Editing a nanobody against inositol 2-dehydrogenase

The target, inositol 2-dehydrogenase from Micrococcaceae (possibly a single domain of it): MDLKVGIVGFGLRSSLWRHAHKPGHGSEVTVVCDLGERGRADAAEKIPTAVITEDLDVLLASGLDAVLVLTPDNQHAAVAVRTLRAGIPTFCEKPLDVTLEAADLILQTAFDTGTRLYVGHNMRTCR

The starting nanobody (VHH): QVQLVESGGGLVQAGDSLRLSCAASGRTSDTVLLGWFRQAPGKERERVASILIKGDRTDYADSVKGRFTISRDNAKRTLYLQMNTLKPEDTAVYYCAAFTGSSGKYWGQGTQVTVSS

The two are predicted to dock like this:
Amino acid sequence: MDLKVGIVGFGLRSSLWRHAHKPGHGSEVTVVCDLGERGRADAAEKIPTAVITEDLDVLLASGLDAVLVLTPDNQHAAVAVRTLRAGIPTFCEKPLDVTLEAADLILQTAFDTGTRLYVGHNMRTCR
Amino acid sequence: QVQLVESGGGLVQAGDSLRLSCAASGRTSDTVLLGWFRQAPGKERERVASILIKGDRTDYADSVKGRFTISRDNAKRTLYLQMNTLKPEDTAVYYCAAFTGSSGKYWGQGTQVTVSS
Repeated sequence: MDLKVGIVGFGLRSSLWRHAHKPGHGSEVTVVCDLGERGRADAAEKIPTAVITEDLDVLLASGLDAVLVLTPDNQHAAVAVRTLRAGIPTFCEKPLDVTLEAADLILQTAFDTGTRLYVGHNMRTCR
Repeated sequence: QVQLVESGGGLVQAGDSLRLSCAASGRTSDTVLLGWFRQAPGKERERVASILIKGDRTDYADSVKGRFTISRDNAKRTLYLQMNTLKPEDTAVYYCAAFTGSSGKYWGQGTQVTVSS
């Protein structure tokens, strides 16, 4: 049974979607949310089985096991706070956000909700 | 534009079953998610069950898993919620919802479900 994964922010060079989208092999990307037409078009081409939306509420209502927040750094808090409050295990790339206040909000939200937060490293360090 | 009309609510006893229906009309081709939400007095609206249209993937809030079943009939453009083993805690106004890929959100007027002791 595949874990159901959502992606917020579908970048042209991100290889993380390939690791998350392995149908029949443990995980499937079922929803991609991106505010940009280019990101949505790219996601539709690369993951034609996924629902593509500009509306984060669709993603939050989709029954996901995990969400990858791959938006630009200054947008992490606006997204991750919502995914964590929805109780969805959330992966967020470093830096957590561009200000200490925004990064603290994400961490506080994870603590307050008890929702797992995973902070990624750009392959320079392993956990 | 989508119109949604719920029906099937009512007053029942704990342990009973109800089936809610939601008839959809208008242009539904842009819909990517259908769902049932509920709102009890003094509480926030919460998702009960949903279907992600692509792949026909269903999901349920933890509080209703094993008791409620969401389904749809595409030919009739109707969404259903079969509610079994109802509890007083399930008392709420139930709303049908359709979300589009372009941020359109359409809601029905709501149907009251009341579950007495």

The site on the target combines a helix carrying Asp57, Val58 and Ala61, the loop that follows through Ser62 and Gly63, and strand residues including Val31, Val51 and Thr53. Lys4, Glu28, Glu54 and Asp55 add charged groups. Residues are numbered sequentially along each chain, not by an antibody scheme.

All structures and binding effects described here are computed predictions, not laboratory measurements. Each candidate carries edits to the nanobody and is compared with the parent, the best design so far, which at first is the starting sequence.

1. Asp59 to His, in CDR2, ranks worse than the parent. Both side chains rest against target Gly63, so the contacts do not explain the difference, although the edit does remove a negative charge. Asp59 stays.

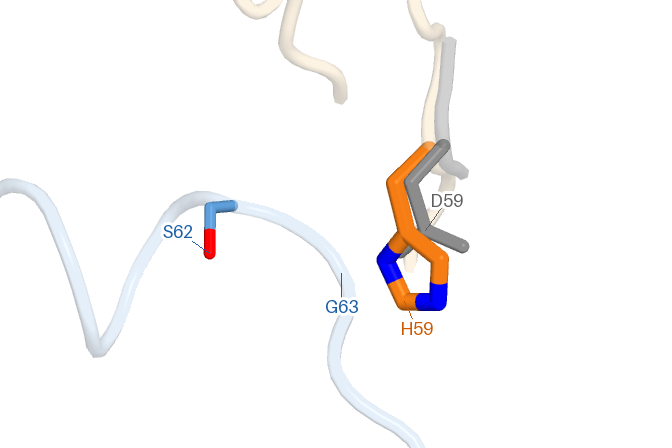
Asp59 to His beside target Ser62 and Gly63, with the old side chain in gray, the new one in orange and target residues in blue. Each close-up shows one of several predicted models, with close polar atoms joined by dashes; the text follows the consensus of the predictions, so the two can differ.

2. Ser50 to Asp in CDR2, together with Thr100 to Leu in CDR3, is predicted to be very damaging. In the parent, Ser50 hydrogen-bonds to the backbone of target Ala61, while Thr100 only grazes target Thr53 and Val58. The candidate cannot be placed reliably on the target. A carboxylate may be a poor replacement for that hydroxyl, but the effects of the two edits cannot be separated.

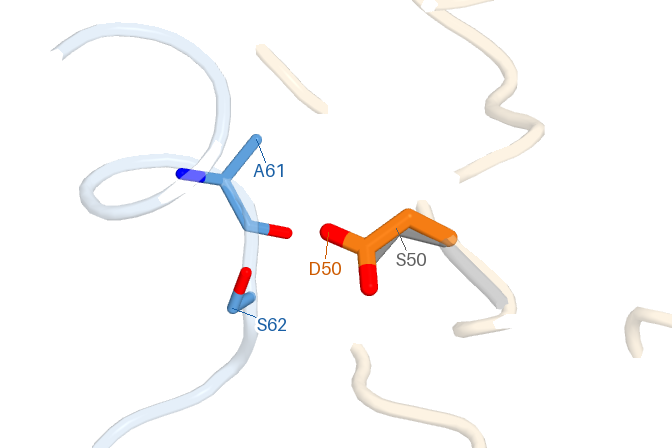
Ser50 to Asp, laid onto the parent's pose, near target Ala61 and Ser62.

3. Leu52 to Gln and Arg57 to Ser, both in CDR2, rank far worse as a pair. Leu52 sits against target Val31, Val51 and Ser62, and Arg57 forms a salt bridge with target Glu28 while leaning on Thr30. With both replaced, no dependable binding geometry emerges. The cause could be lost hydrophobic packing, the lost charge pair or both.

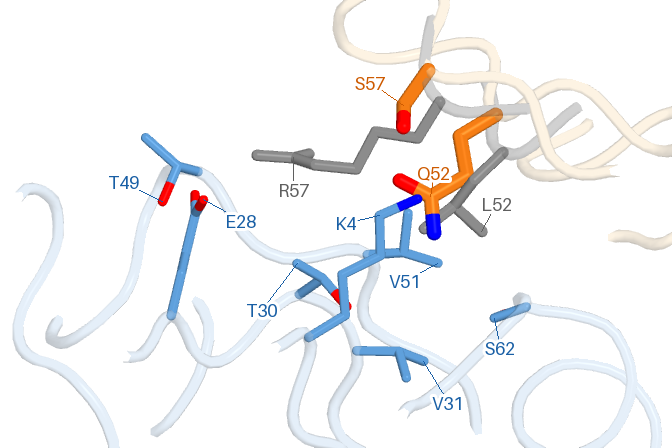
Leu52 to Gln and Arg57 to Ser, with target Glu28, Thr30, Val31, Val51 and Ser62.

4. Leu52 to Val is expected to reduce affinity. Valine still touches target Val51 and Ser62 but no longer reaches Val31. Since it is hydrophobic like leucine but a carbon shorter, the result suggests that reach matters here.

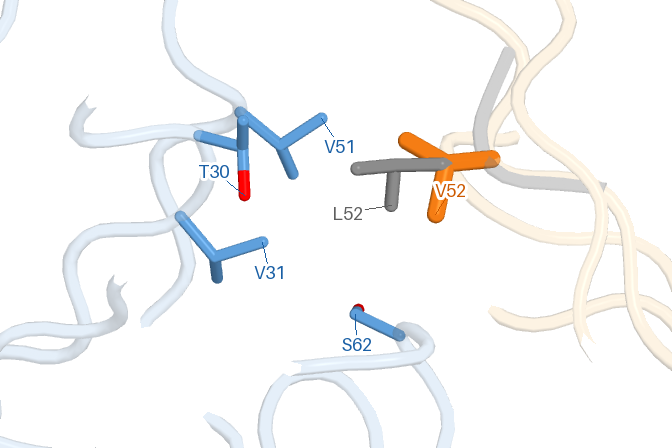
Leu52 to Val among target Thr30, Val31, Val51 and Ser62.

5. In CDR1, Leu33 to Lys is predicted to be strongly damaging. Leucine lies against Ala61 of the target helix, whereas the lysine candidate has no trustworthy pose. An alanine methyl group offers nothing to compensate a charge taken out of water, which may be the difficulty.

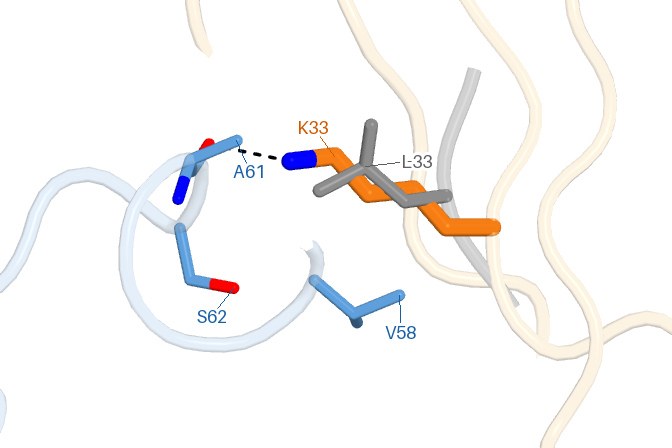
Leu33 to Lys facing target Val58, Ala61 and Ser62.

6. With Leu52 to Phe, the design ranks far worse. Leucine's fit against target Val31, Val51 and Ser62 gives way to an uncertain placement of the nanobody. Phenylalanine is amply hydrophobic, so the likelier problem is the size and flat shape of its ring.

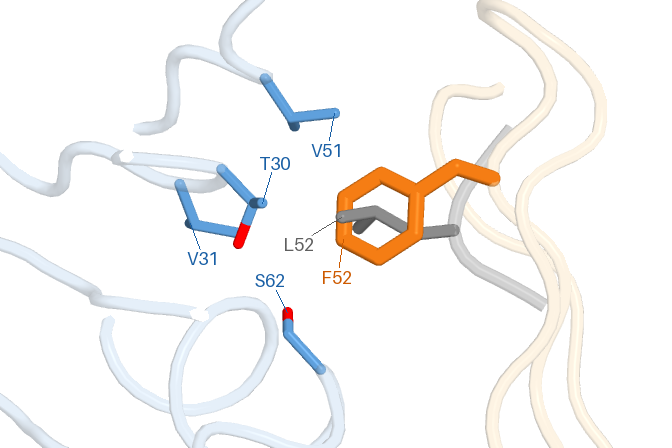
Leu52 to Phe next to target Val31, Val51 and Ser62.

7. Leu33 to Ser is expected to reduce affinity sharply. The edit removes the nonpolar side chain that covers target Ala61, and the complex can no longer be modelled with confidence. Short serine and long lysine both fare badly, which points to a need for leucine's hydrophobic bulk.

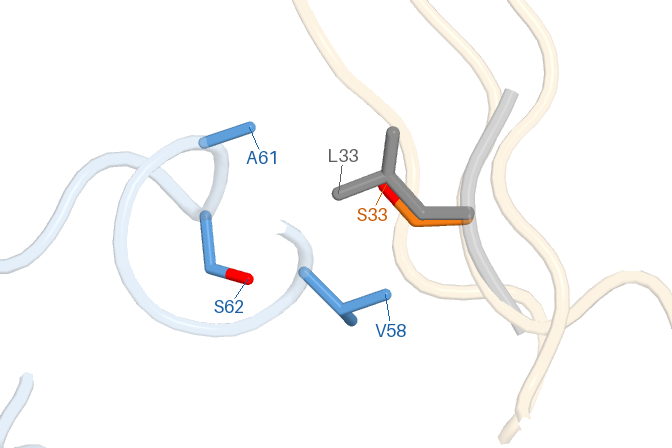
Leu33 to Ser opposite target Val58, Ala61 and Ser62.

8. Asp59 to Glu ranks worse. The longer side chain keeps the charge and the contact with target Gly63, and it also reaches target Ser62. An added contact is therefore no guarantee of improvement. Aspartate's compactness may suit this loop, though the contacts show no clear reason.

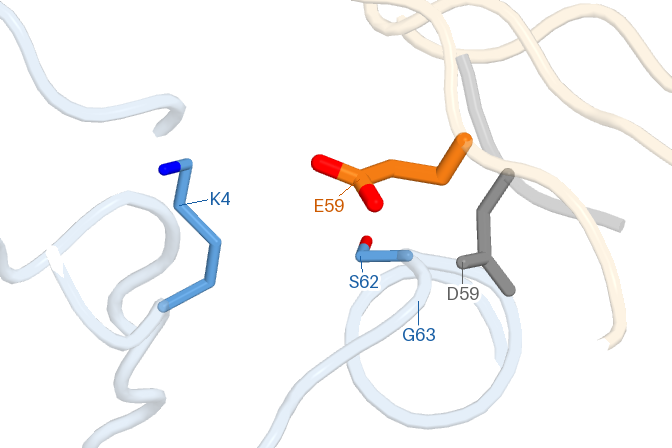
Asp59 to Glu with target Lys4, Ser62 and Gly63.

9. The CDR2 edit Lys54 to Ile is predicted to be damaging. Lysine hydrogen-bonds to the backbone of target Pro48 and Ala50 and lies along Thr49 and Ala50. Isoleucine exchanges all this for packing against target Val51, which apparently does not repay the loss of the polar tip.

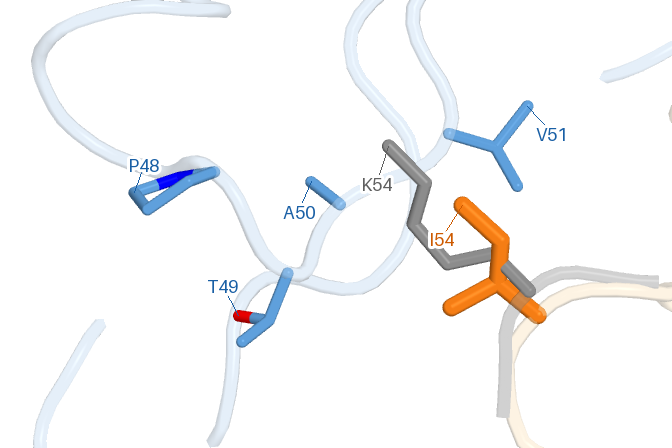
Lys54 to Ile alongside target Pro48, Thr49, Ala50 and Val51.

10. Combining Leu52 to Trp with Ser102 to Arg in CDR3 gives a candidate that ranks far worse. In the parent, Leu52 nestles against target Val31 and Val51, and Ser102 hardly meets target Glu54. No convincing pose is found after the edits. Crowding by tryptophan would agree with the phenylalanine result, but the arginine may contribute too.

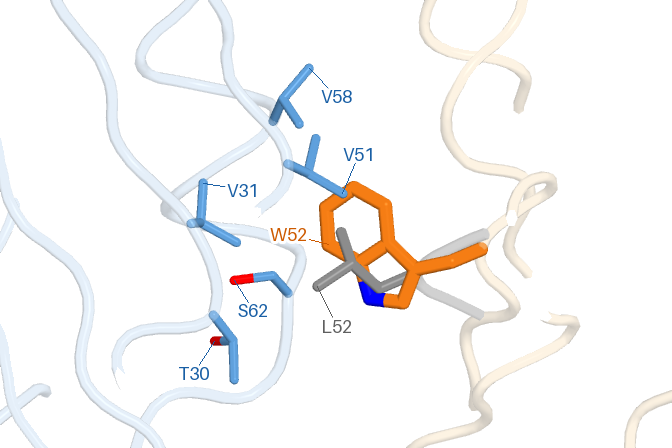
Leu52 to Trp among target Val31, Val51, Val58 and Ser62.

11. Arg57 to Ser alone is predicted to be tolerated, ranking about level with the parent, which is retained. The salt bridge to target Glu28 and the contact with Thr30 are replaced by a hydrogen bond and packing with target Lys4. Nanobody Lys54 also shifts its packing from target Ala50 to Val51. The salt bridge thus looks replaceable, and Leu52 to Gln becomes the likely cause of the drop in candidate 3.

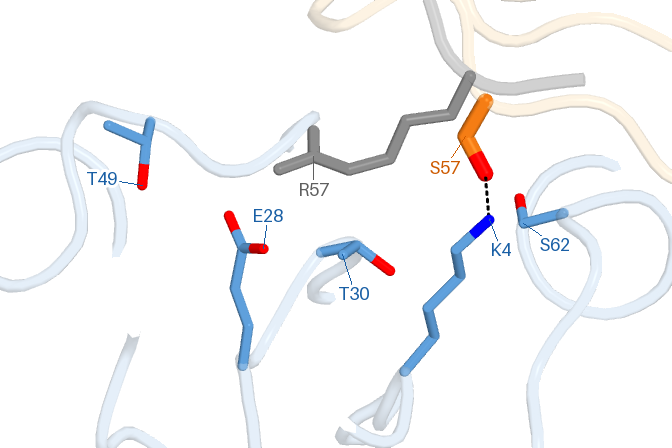
Arg57 to Ser near target Lys4, Glu28 and Thr30.

12. Gly101 to Ile, in CDR3, is expected to reduce affinity. The glycine backbone hydrogen-bonds to target Thr53 and to the backbone of Glu54. Isoleucine loses these bonds and merely brushes target Ile52, Thr53 and Glu54. Having no side chain probably lets glycine bring the loop close in a way that a branched residue cannot.

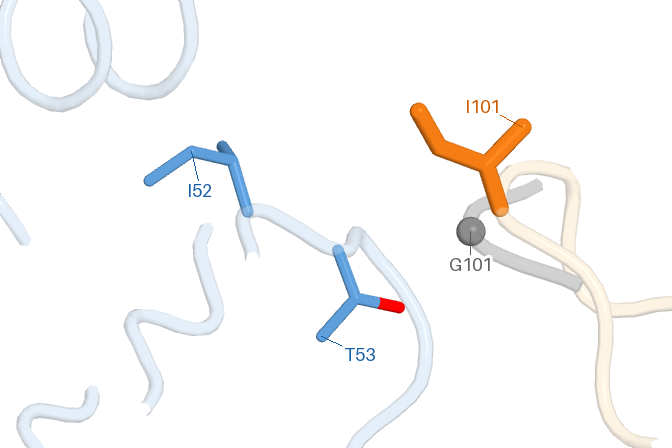
Gly101 to Ile beside target Ile52 and Thr53.

13. Arg57 to Tyr is predicted to be advantageous. Tyrosine replaces the salt bridge to target Glu28 with a hydrogen bond and lies across target Lys4, Glu28 and Thr30. Nanobody Lys54 again moves its packing from target Ala50 to Val51, but that shift brings no gain in candidate 11. The broad ring, able to cover the nonpolar parts of polar side chains, is the more plausible explanation. This candidate becomes the parent.

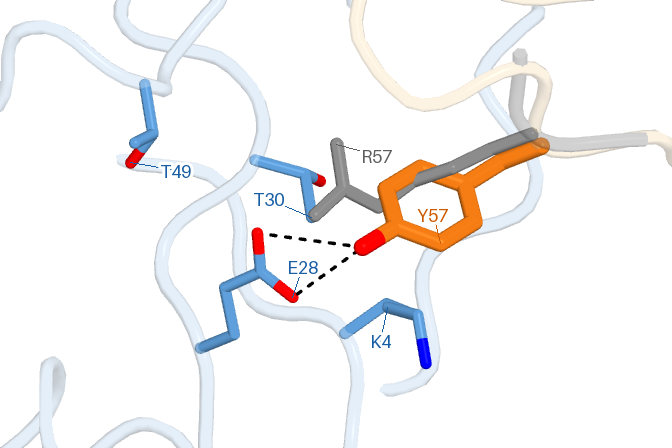
Arg57 to Tyr with target Lys4, Glu28, Thr30 and Thr49.

14. Asp59 to Lys ranks far worse than the new parent. Lysine keeps the contact with target Gly63 and even adds a salt bridge to target Asp65, so the contacts do not account for the fall. Histidine, glutamate and lysine are all larger than aspartate and all rank below it, with the charge reversal costing most.

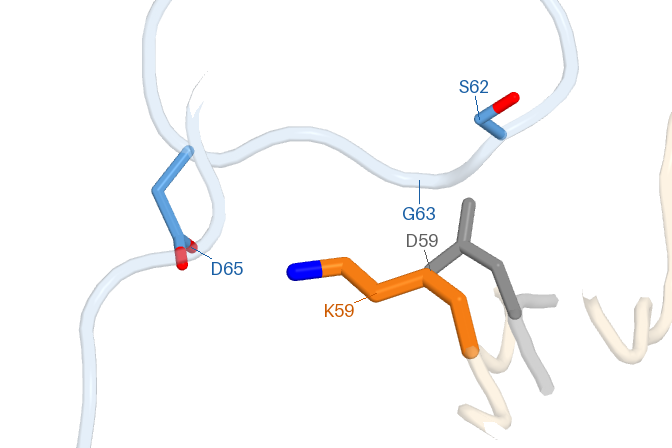
Asp59 to Lys near target Ser62, Gly63 and Asp65.

15. Lys54 to Gln in CDR2, paired with Ser103 to Asn in CDR3, is expected to enhance affinity. Gln54 stays against target Val51 but gives up lysine's hydrogen bonds to the target backbone. Where Ser103 touches only target Asp55, Asn103 also packs against target Glu54 and hydrogen-bonds to it. Elsewhere, Leu52 loses a contact with target Thr30, and Tyr57 no longer engages target Glu28. An amide may well suit the acidic target loop, but neither edit can be credited alone. Both are carried forward with Tyr57 in the new parent.

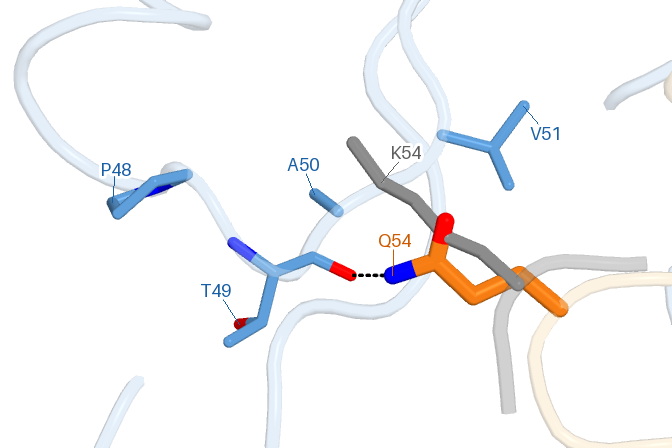
Lys54 to Gln alongside target Pro48, Thr49, Ala50 and Val51.

16. Gln54 to Met with Tyr57 to Asn ranks worse. Methionine keeps target Val51 and adds Thr49, while the smaller Asn57 keeps target Lys4 but loses Thr30. Nanobody Asn103 also loses its packing against target Asp55. Reduced coverage at position 57 is one possible cause and the loss of polarity at 54 another. The parent is unchanged.

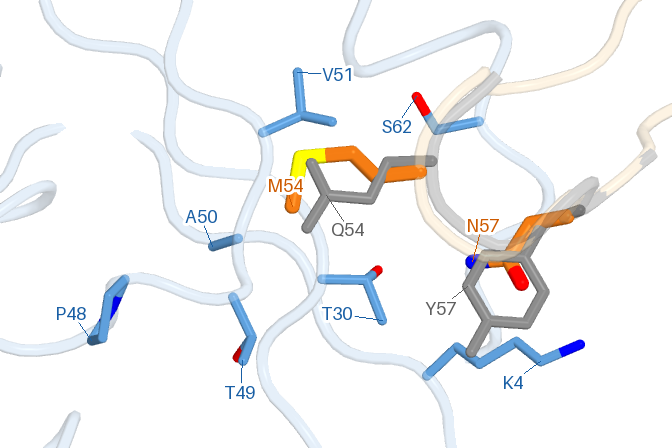
Gln54 to Met and Tyr57 to Asn, with target Lys4, Thr30, Thr49 and Val51.

17. Tyr57 to Arg and Asn103 to Ser, which restore two starting residues, are together predicted to be very damaging. Arginine regains the salt bridge with target Glu28 and keeps Thr30 but leaves Lys4. Serine loses the hydrogen bond to target Glu54 and only skims that residue and Asp55. Gln54 evidently cannot sustain the gains by itself, though the loss cannot be divided between the two reversions.

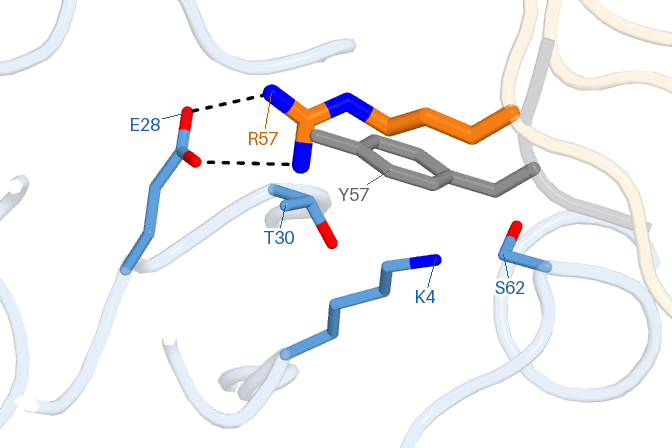
Tyr57 to Arg near target Lys4, Glu28, Thr30 and Ser62.

The best design overall is candidate 15, carrying Lys54 to Gln, Arg57 to Tyr and Ser103 to Asn. It ranks better than the starting nanobody, and its interface is predicted with moderate confidence.

Its sequence: QVQLVESGGGLVQAGDSLRLSCAASGRTSDTVLLGWFRQAPGKERERVASILIQGDYTDYADSVKGRFTISRDNAKRTLYLQMNTLKPEDTAVYYCAAFTGSNGKYWGQGTQVTVSS

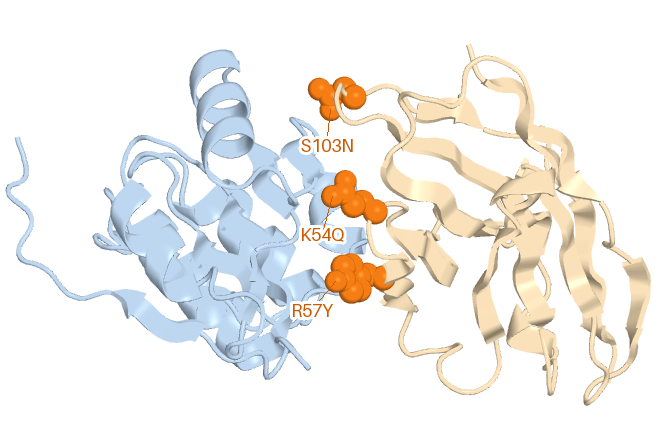
The whole final complex, with the target in pale blue, the nanobody in pale orange and the side chains that differ from the start as orange spheres.

Against this target, the predictions favor a closely fitted hydrophobic center. Nanobody Leu33 covers target Val58 and Ala61, and Leu52 meets target Val31, Val51 and Ser62. Polar replacements are disfavored at 33, as are shorter, aromatic and probably polar ones at 52. Nanobody Val32, Phe99 and framework Arg47 add packing on the target helix, Ser50 bonds to its backbone, and Lys105 pairs with target Asp55 and Asp57, though none of these is edited in isolation.

Around that center, the predictions favor keeping the nanobody's Gly101 for backbone hydrogen bonding and its compact, acidic Asp59, avoiding bulk at the former and especially lysine at the latter. They prefer tyrosine at 57, over target Lys4 and Thr30, and the neutral amides Gln54 and Asn103 in combination, the latter facing target Glu54 and Asp55. They give no support to adding a salt bridge or an extra contact for its own sake.